# Shaping a nanobody against ATPase inhibitor subunit zeta

The starting design is a 122-residue nanobody that rests its CDR2 and CDR3 loops against a mostly helical surface of ATPase inhibitor subunit zeta from Inquilinus.

Target: MTSLDSRERAIEAAFQHDQETAFRIRTRRDRLLGFWAAELIGFAGAVADAYAADLVAEGVEQRQGSAIARKVRHDLAAHGVSLSAHRLGRKIDALERLARQQVMDESGALAKE

Starting nanobody: EVQLQASGGGLVQAGGSLRLSCAASGSSIDLYAMAWYRQSPGKERELVAKSLDDVTNYADSVKGRFTISNDAAKNTVDLQMNSLKPEDTAVYYCNAKRSRIYLLSSPGGDVWGQGTQVTVSS

Computed backbone of the complex, before any changes:
């Protein structure tokens, strides 16, 4: 009796875990983007929290990063913060790298034990 | 536990220039939204310029004349002030607010440097 069925189940479990991790990273990235934009605009406290939460919700709904970038760029411009689409894109990429680091650190801490 | 030391103030003629410097110690300025404020006698302290990740925002009264810049290697935040007007006369303060995107520690309150006097004579 081979363990080919066990290998197939392990591959599927790893794939599902990877999808969950990717979702956590994207969600974290959008929350960080929201806080970053809120800080530039001057939102604080509950207003900043609401802005970031709205951005996360839009990202989940739309499933496209370009929609989030357009919204953030529009909101920044409405508050006197001018930023090219290219520079915002670089910032989103940097925040994704930061989000990945934070999510992986959290997963490593939870995996101990 | 960032500590801020502002310097570079002085007396200057209208139309002149000054460069203010805010030296930070105890932590990297990269973790903070950095800002310059000013306060004239009898008025409330007002935002002049702020910088987060080299994205900047300015008060309307100083746009085109003032430039905020970060130097991570020196751990300083400078304010270049050109075309100075008597209305720019104030005590200038630098400010640091921990950015929430760096979740390595709990956000604290604002940190303020001591003021540096800028006087613009007509």
């Amino acid at each position: 009796m081979t363990s080919l069925d066990s290998r197939e189940r392990a591959i599927e479990a790893a794939f599902q875990h990877d999808q969950e991790t990717a979702f956590r990273i994207r969600t974290r990235r959008d929350r960080l983007l929201g806080f970053w934009a809120a800080e530039l605009i001057g939102f604080a406290g509950a207003v900043a929290d609401a802005y970031a939460a709205d951005l996360v919700a839009e990202g989940v709904e739309q499933r496209q990063g370009s929609a989030i970038a357009r919204k953030v760029r529009h909101d920044l411009a409405a508050h006197g913060v001018s930023l090219s689409a290219h520079r915002l894109g670089r910032k989103i990429d940097a925040l994704e790298r930061l989000a990945r680091q934070q999510v992986m650190d959290e997963s490593g801490a939870l995996a101990k034990e | 536990e960032v500590q801020l030391q502002a310097s570079g103030g002085g007396l200057v003629q209208a139309g002149g220039s000054l460069r203010l410097s805010c030296a930070a110690s105890g932590s990297s300025i990269d973790l903070y939204a950095m800002a310059w404020y000013r306060q004239s006698p009898g008025k409330e302290r007002e935002l002049v310029a702020k910088s987060l990740d080299d994205v900047t925002n300015y008060a309307d009264s100083v746009k085109g004349r003032f430039t905020i810049s970060n130097d991570a290697a020196k751990n300083t935040v400078d304010l270049q002030m050109n075309s100075l007007k008597p209305e720019d006369t104030a005590v200038y303060y630098c400010n640091a607010k921990r950015s929430r995107i760096y979740l390595l520690s709990s956000p604290g309150g604002d940190v303020w440097g001591q003021g540096t006097q800028v006087t613009v004579s007509s």

All structures and binding effects here are computed, not measured, and may be mistaken. Numbering runs sequentially along each chain and follows no antibody scheme.

In CDR2, binder L52 and V55 cover target W36 and L40, while binder K50 hydrogen-bonds to the target backbone and D53 pairs with target K91. In CDR3, binder S99 and R100 hydrogen-bond to target E39, I101 lies against target L32 and W36, and Y102 meets target L98.

Each step mutates the parent, the best nanobody so far, and only a variant that scores above it is carried forward.

## 1. V55K

What happens when V55 becomes lysine? Computed binding goes down. Valine nestles against target W36, L40 and L83, whereas the variant cannot be placed reliably. A charge probably suits this greasy patch poorly.

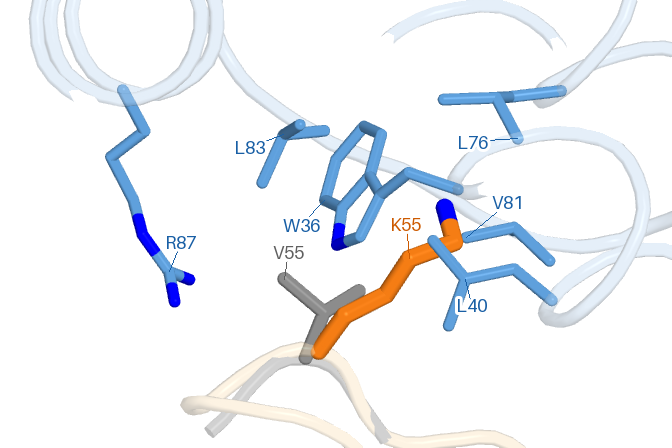
V55K laid onto the parent's pose, with the old side chain gray, the new one orange and target residues, including W36, L40 and L83, blue. Only one of the repeated predictions is pictured each time, with dashes for its possible hydrogen bonds; the text counts only contacts that most of the models share.

## 2. D54G

Does removing a side chain with D54G matter? The variant scores level with the parent and is set aside. The backbone hydrogen bond to target R87 disappears, while binder I101 gains contact with target L98.

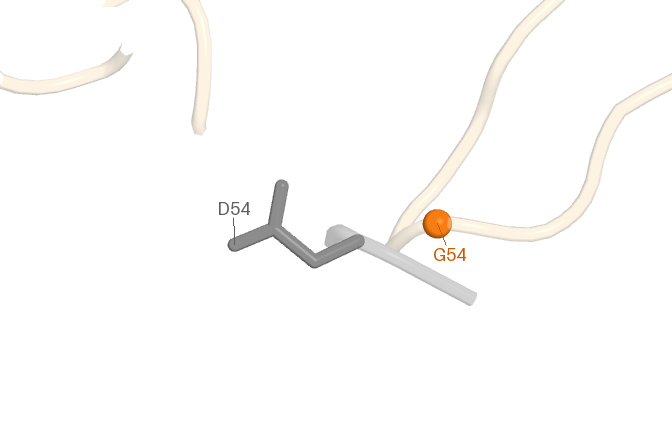
D54G, with no target residue near enough to draw.

## 3. D54Y

And an aromatic ring there, D54Y? Computed binding again holds steady. The bond to target R87 remains, and binder I101 again reaches target L98. Since the contact runs through the backbone, the side chain seems to matter little.

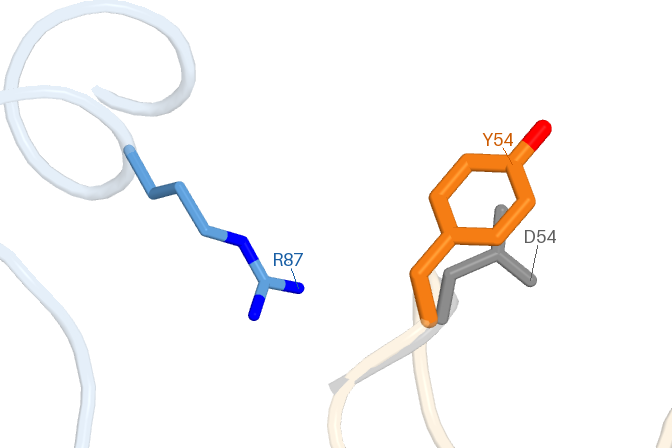
D54Y beside target R87.

## 4. L52S and D54E

How do L52S and D54E fare together? They score below the parent. Leucine's contacts with target W36, E39 and L40 give way to an uncertain pose. Lost nonpolar surface is a plausible cause, though neither mutation is tested alone.

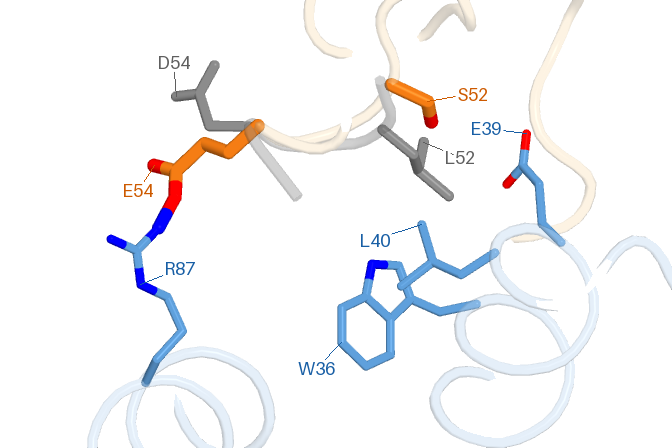
L52S and D54E with target W36, E39, L40 and R87.

## 5. I101F

What does I101F do? It sends computed binding down. Isoleucine fits against target L32 and W36, and its backbone bonds to target Q102. With phenylalanine no dependable pose emerges, perhaps because the rigid ring is too bulky.

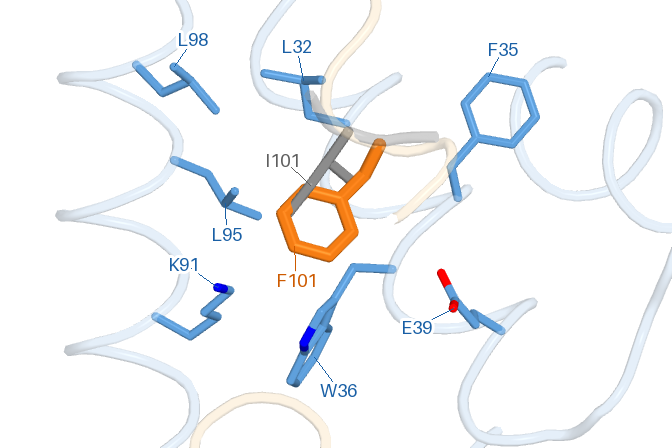
I101F among target L32, F35, W36 and L98.

## 6. D54W and R100V

What about D54W with R100V? This pair scores below the parent, and its placement is unclear. Binder R100 normally leans on target F35 and forms a salt bridge with target D49. Valine lacks that reach and charge, but the tryptophan may also contribute.

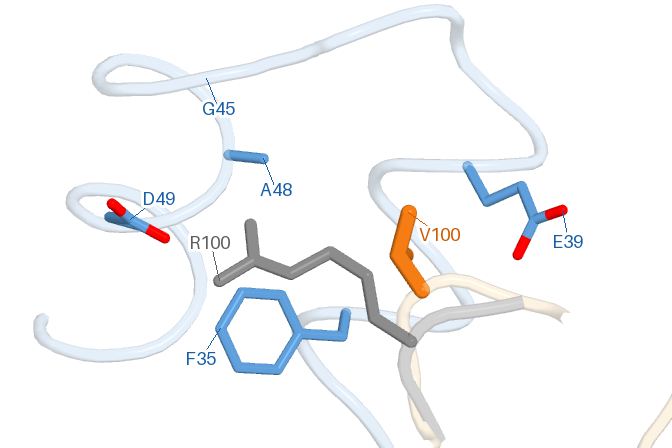
R100V near target F35, E39 and D49.

## 7. R100K

How does R100K compare? Computed binding is essentially unchanged, so the parent stays. Also long and positive, lysine reproduces arginine's contacts with target F35, E39 and D49.

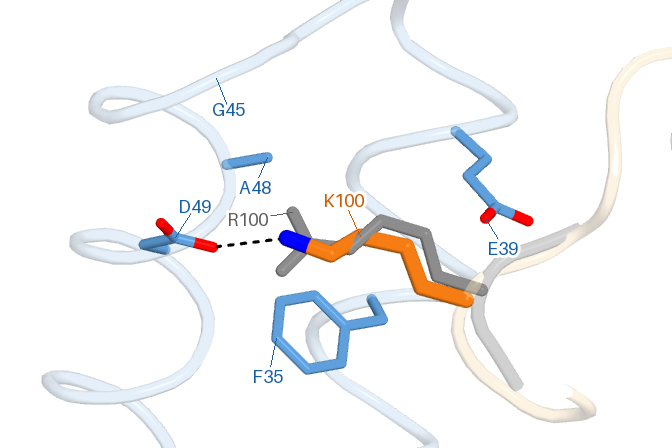
R100K with target F35, E39 and D49.

## 8. R100N

What of a small amide, R100N? It scores below the parent. No trustworthy pose replaces arginine's contacts, and one possibility is that asparagine is too short to lie along target F35.

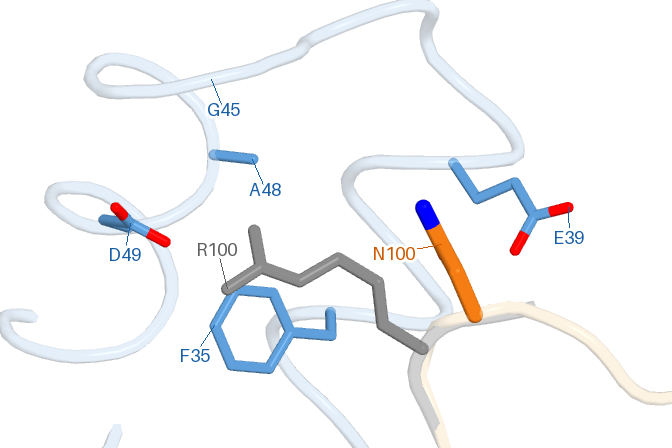
R100N near target F35, E39 and D49.

## 9. R100Q and G109P

What follows from R100Q together with G109P? Computed binding goes up, and both enter the parent. Glutamine still touches target F35 but gives up the bonds to target E39 and D49. Position 109 makes no lasting target contact before or after, though proline may stiffen CDR3.

Elsewhere, target E39 loses its bond to binder S99 but gains contact with binder A33 and a salt bridge with K50. Binder N57 now bonds to the backbone of target L40. This step alone cannot divide the credit.

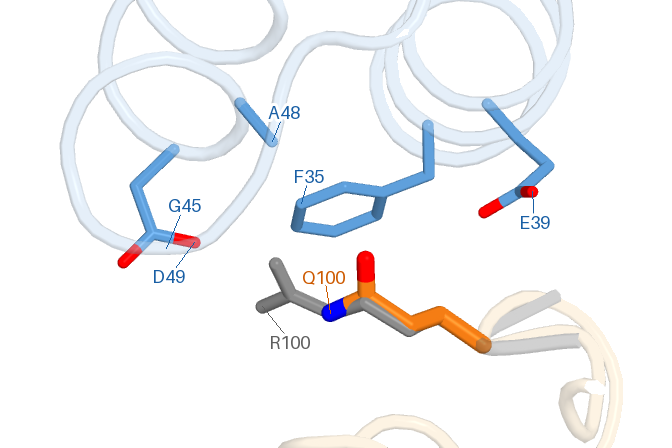
R100Q beside target F35, E39 and D49.

## 10. D53T and L104M

Where do D53T and L104M lead? Far below the parent. Binder D53 hydrogen-bonds to target W36 and pairs with target K91, while L104 touches target R28 and Q102. The variant has no settled pose. Losing the negative charge may be responsible, but that change is not isolated.

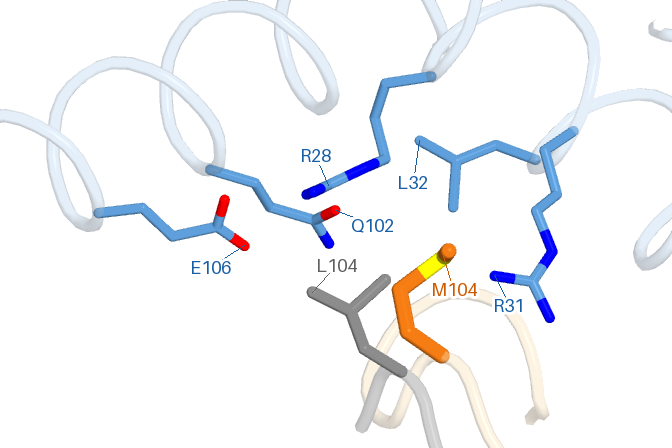
L104M with target R28, L32 and Q102.

## 11. L103T

Does L103T make a difference? It scores above the parent and is kept. Neither leucine nor threonine holds a steady contact with the target, so the contacts do not explain the gain.

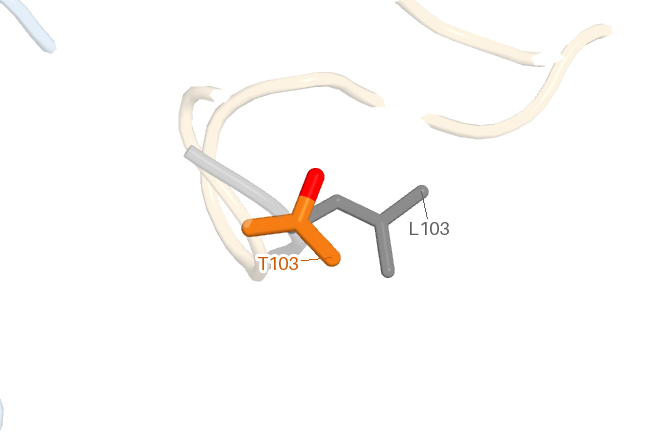
L103T, with no target residue within drawing range.

## 12. Q100R

What if Q100R restores the arginine? Computed binding goes down, and glutamine stays. Arginine regains its bonds to target E39 and D49, and binder S99 bonds to E39 again, but the contacts that binder A33, K50 and N57 gained in step 9 vanish.

Glutamine itself is therefore preferred in this background. Arginine's salt bridge may hold the nanobody in a position that costs more elsewhere.

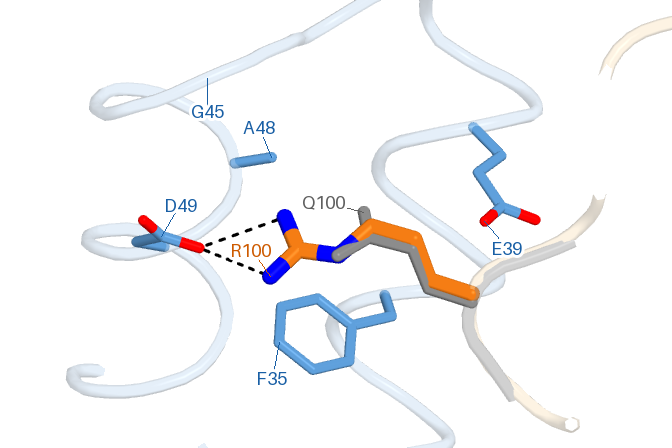
Q100R with target F35, E39 and D49.

## 13. V55P and I101F

How does V55P combine with I101F? Computed binding drops steeply. Both original residues touch target W36 and nearby leucines, and the variant finds no convincing pose. Proline may distort CDR2, compounding a mutation already unfavorable alone.

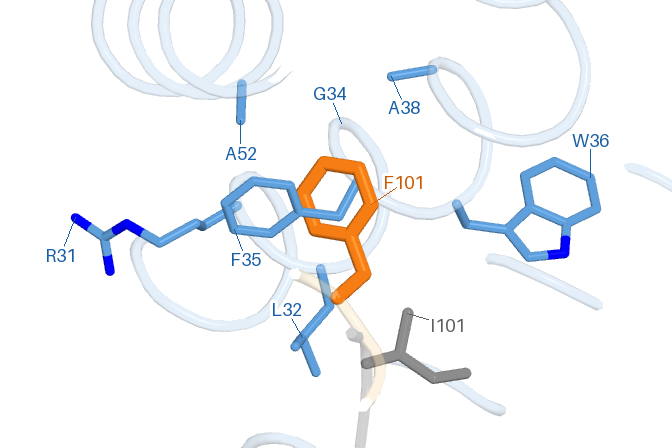
I101F laid onto the parent's pose, near target L32, F35 and W36.

## 14. A33V

What comes of A33V in CDR1? It scores far above the parent and takes its place. Like alanine, valine touches target E39. Around it, binder S99 and the Q100 backbone gain hydrogen bonds to that glutamate, and binder K50 settles against target L40.

Target E39 also loses its salt bridges with binder K50 and K97 and its contact with L52. The larger side chain may fill space and steer the glutamate toward CDR3.

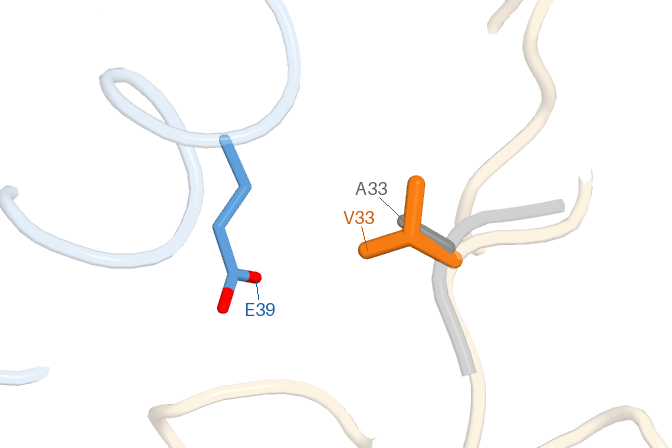
A33V beside target E39.

## 15. D53H and I101F

What happens with D53H and I101F? The pair lands far below the parent, with no reliable placement. Histidine is unlikely to preserve the salt bridge to target K91, and phenylalanine may crowd target L32 and W36, but their shares are unknown.

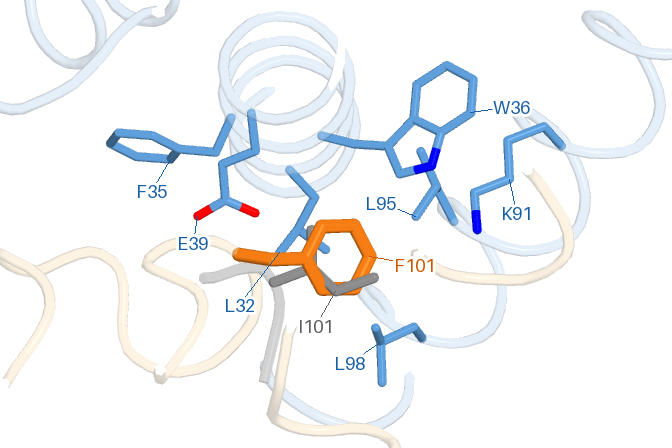
I101F with target L32, W36, L95 and L98.

## 16. V55I

Does one extra carbon, V55I, register? Yes, computed binding goes down. Isoleucine still touches target W36, L40 and L83, and binder D53 gains a backbone bond to target R87, but binder N57 loses contact with target V81. The patch appears sensitive to size as well as charge.

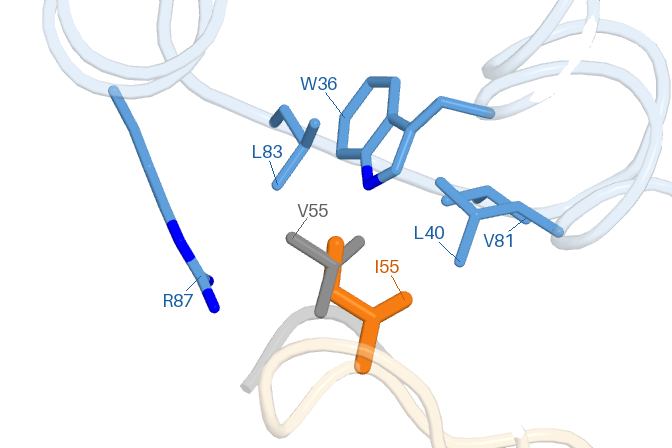
V55I among target W36, L40, V81 and L83.

## 17. N57Y and Y102L

How do N57Y and Y102L perform? Computed binding falls sharply. In the parent, N57 bonds to the backbone of target L40 and touches target V81, while Y102 rests on target L98. The variant's pose is unresolved, and either the added ring or the removed one could be responsible.

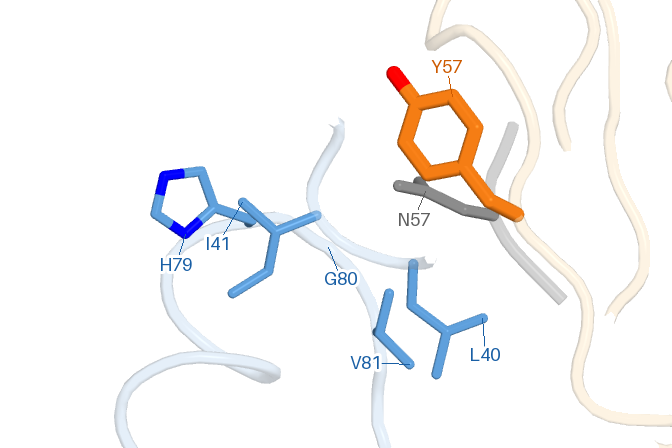
N57Y near target L40, H79 and V81.

## 18. D53F and S99L

What if D53F and S99L add nonpolar surface? The design scores far below the parent and cannot be positioned with confidence. Neither new side chain can supply the old bonds, from D53 to target W36 and K91 and from S99 to target E39, which may leave those polar groups unpartnered.

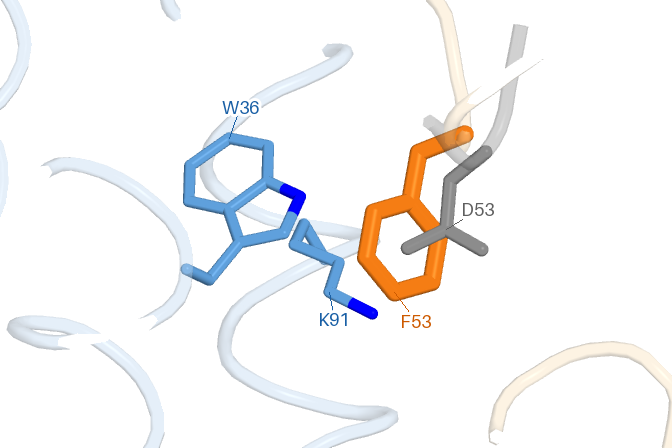
D53F with target W36 and K91.

## 19. L104N

What does L104N change? It scores about even with the parent and is not kept. Leucine's contact with target Q102 is exchanged for contacts with target R28 and L32 and a hydrogen bond to target R31. New contacts need not raise predicted affinity.

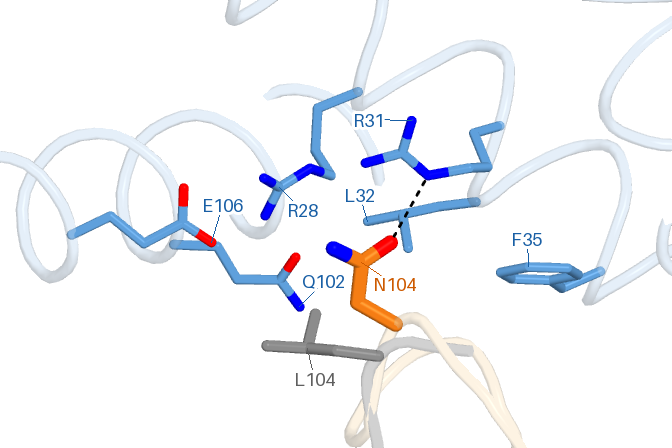
L104N among target R28, R31, L32 and Q102.

## The resulting design

The overall best comes from step 14. It carries A33V, R100Q, L103T and G109P, scores far above the start and has a confidently predicted interface.

Final nanobody: EVQLQASGGGLVQAGGSLRLSCAASGSSIDLYVMAWYRQSPGKERELVAKSLDDVTNYADSVKGRFTISNDAAKNTVDLQMNSLKPEDTAVYYCNAKRSQIYTLSSPGPDVWGQGTQVTVSS

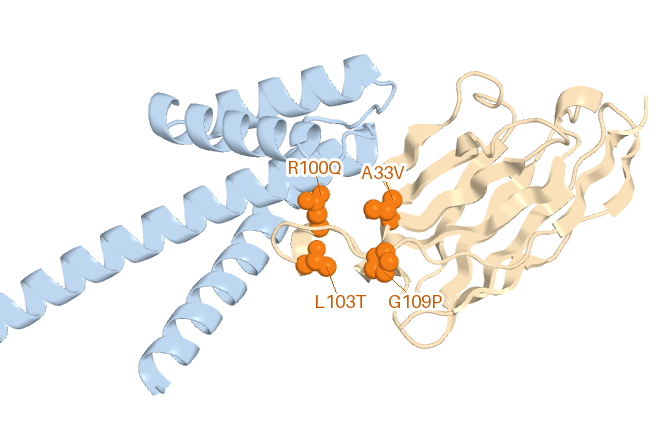
The final complex, with the target pale blue, the binder pale orange and side chains that differ from the start as orange spheres.

## What does this target want from a binder?

The predictions favor closely sized aliphatic side chains around target W36: binder L52 and V55 toward target L40, and I101 toward target L32 and L98. Lysine or isoleucine at 55 and phenylalanine at 101 each lower computed binding.

Around target E39, they favor valine at binder position 33, with hydrogen bonds from K50, S99 and the Q100 backbone. Position 100 seems to need enough length to reach target F35, with neutral glutamine preferred to arginine and short asparagine best avoided.

The favored design also keeps acidic D53 facing target W36 and K91, small polar N57 by target L40 and V81, and aromatic Y102 on target L98, although the evidence for these and for L52 and S99 comes only from paired mutations. Binder positions 54 and 104 tolerate the single changes tried. Away from direct contact, T103 helps computed binding for unclear reasons, and P109 is retained without a test of its own. Overall, the predictions favor a snug fit with partnered polar groups over simply adding bulk or salt bridges.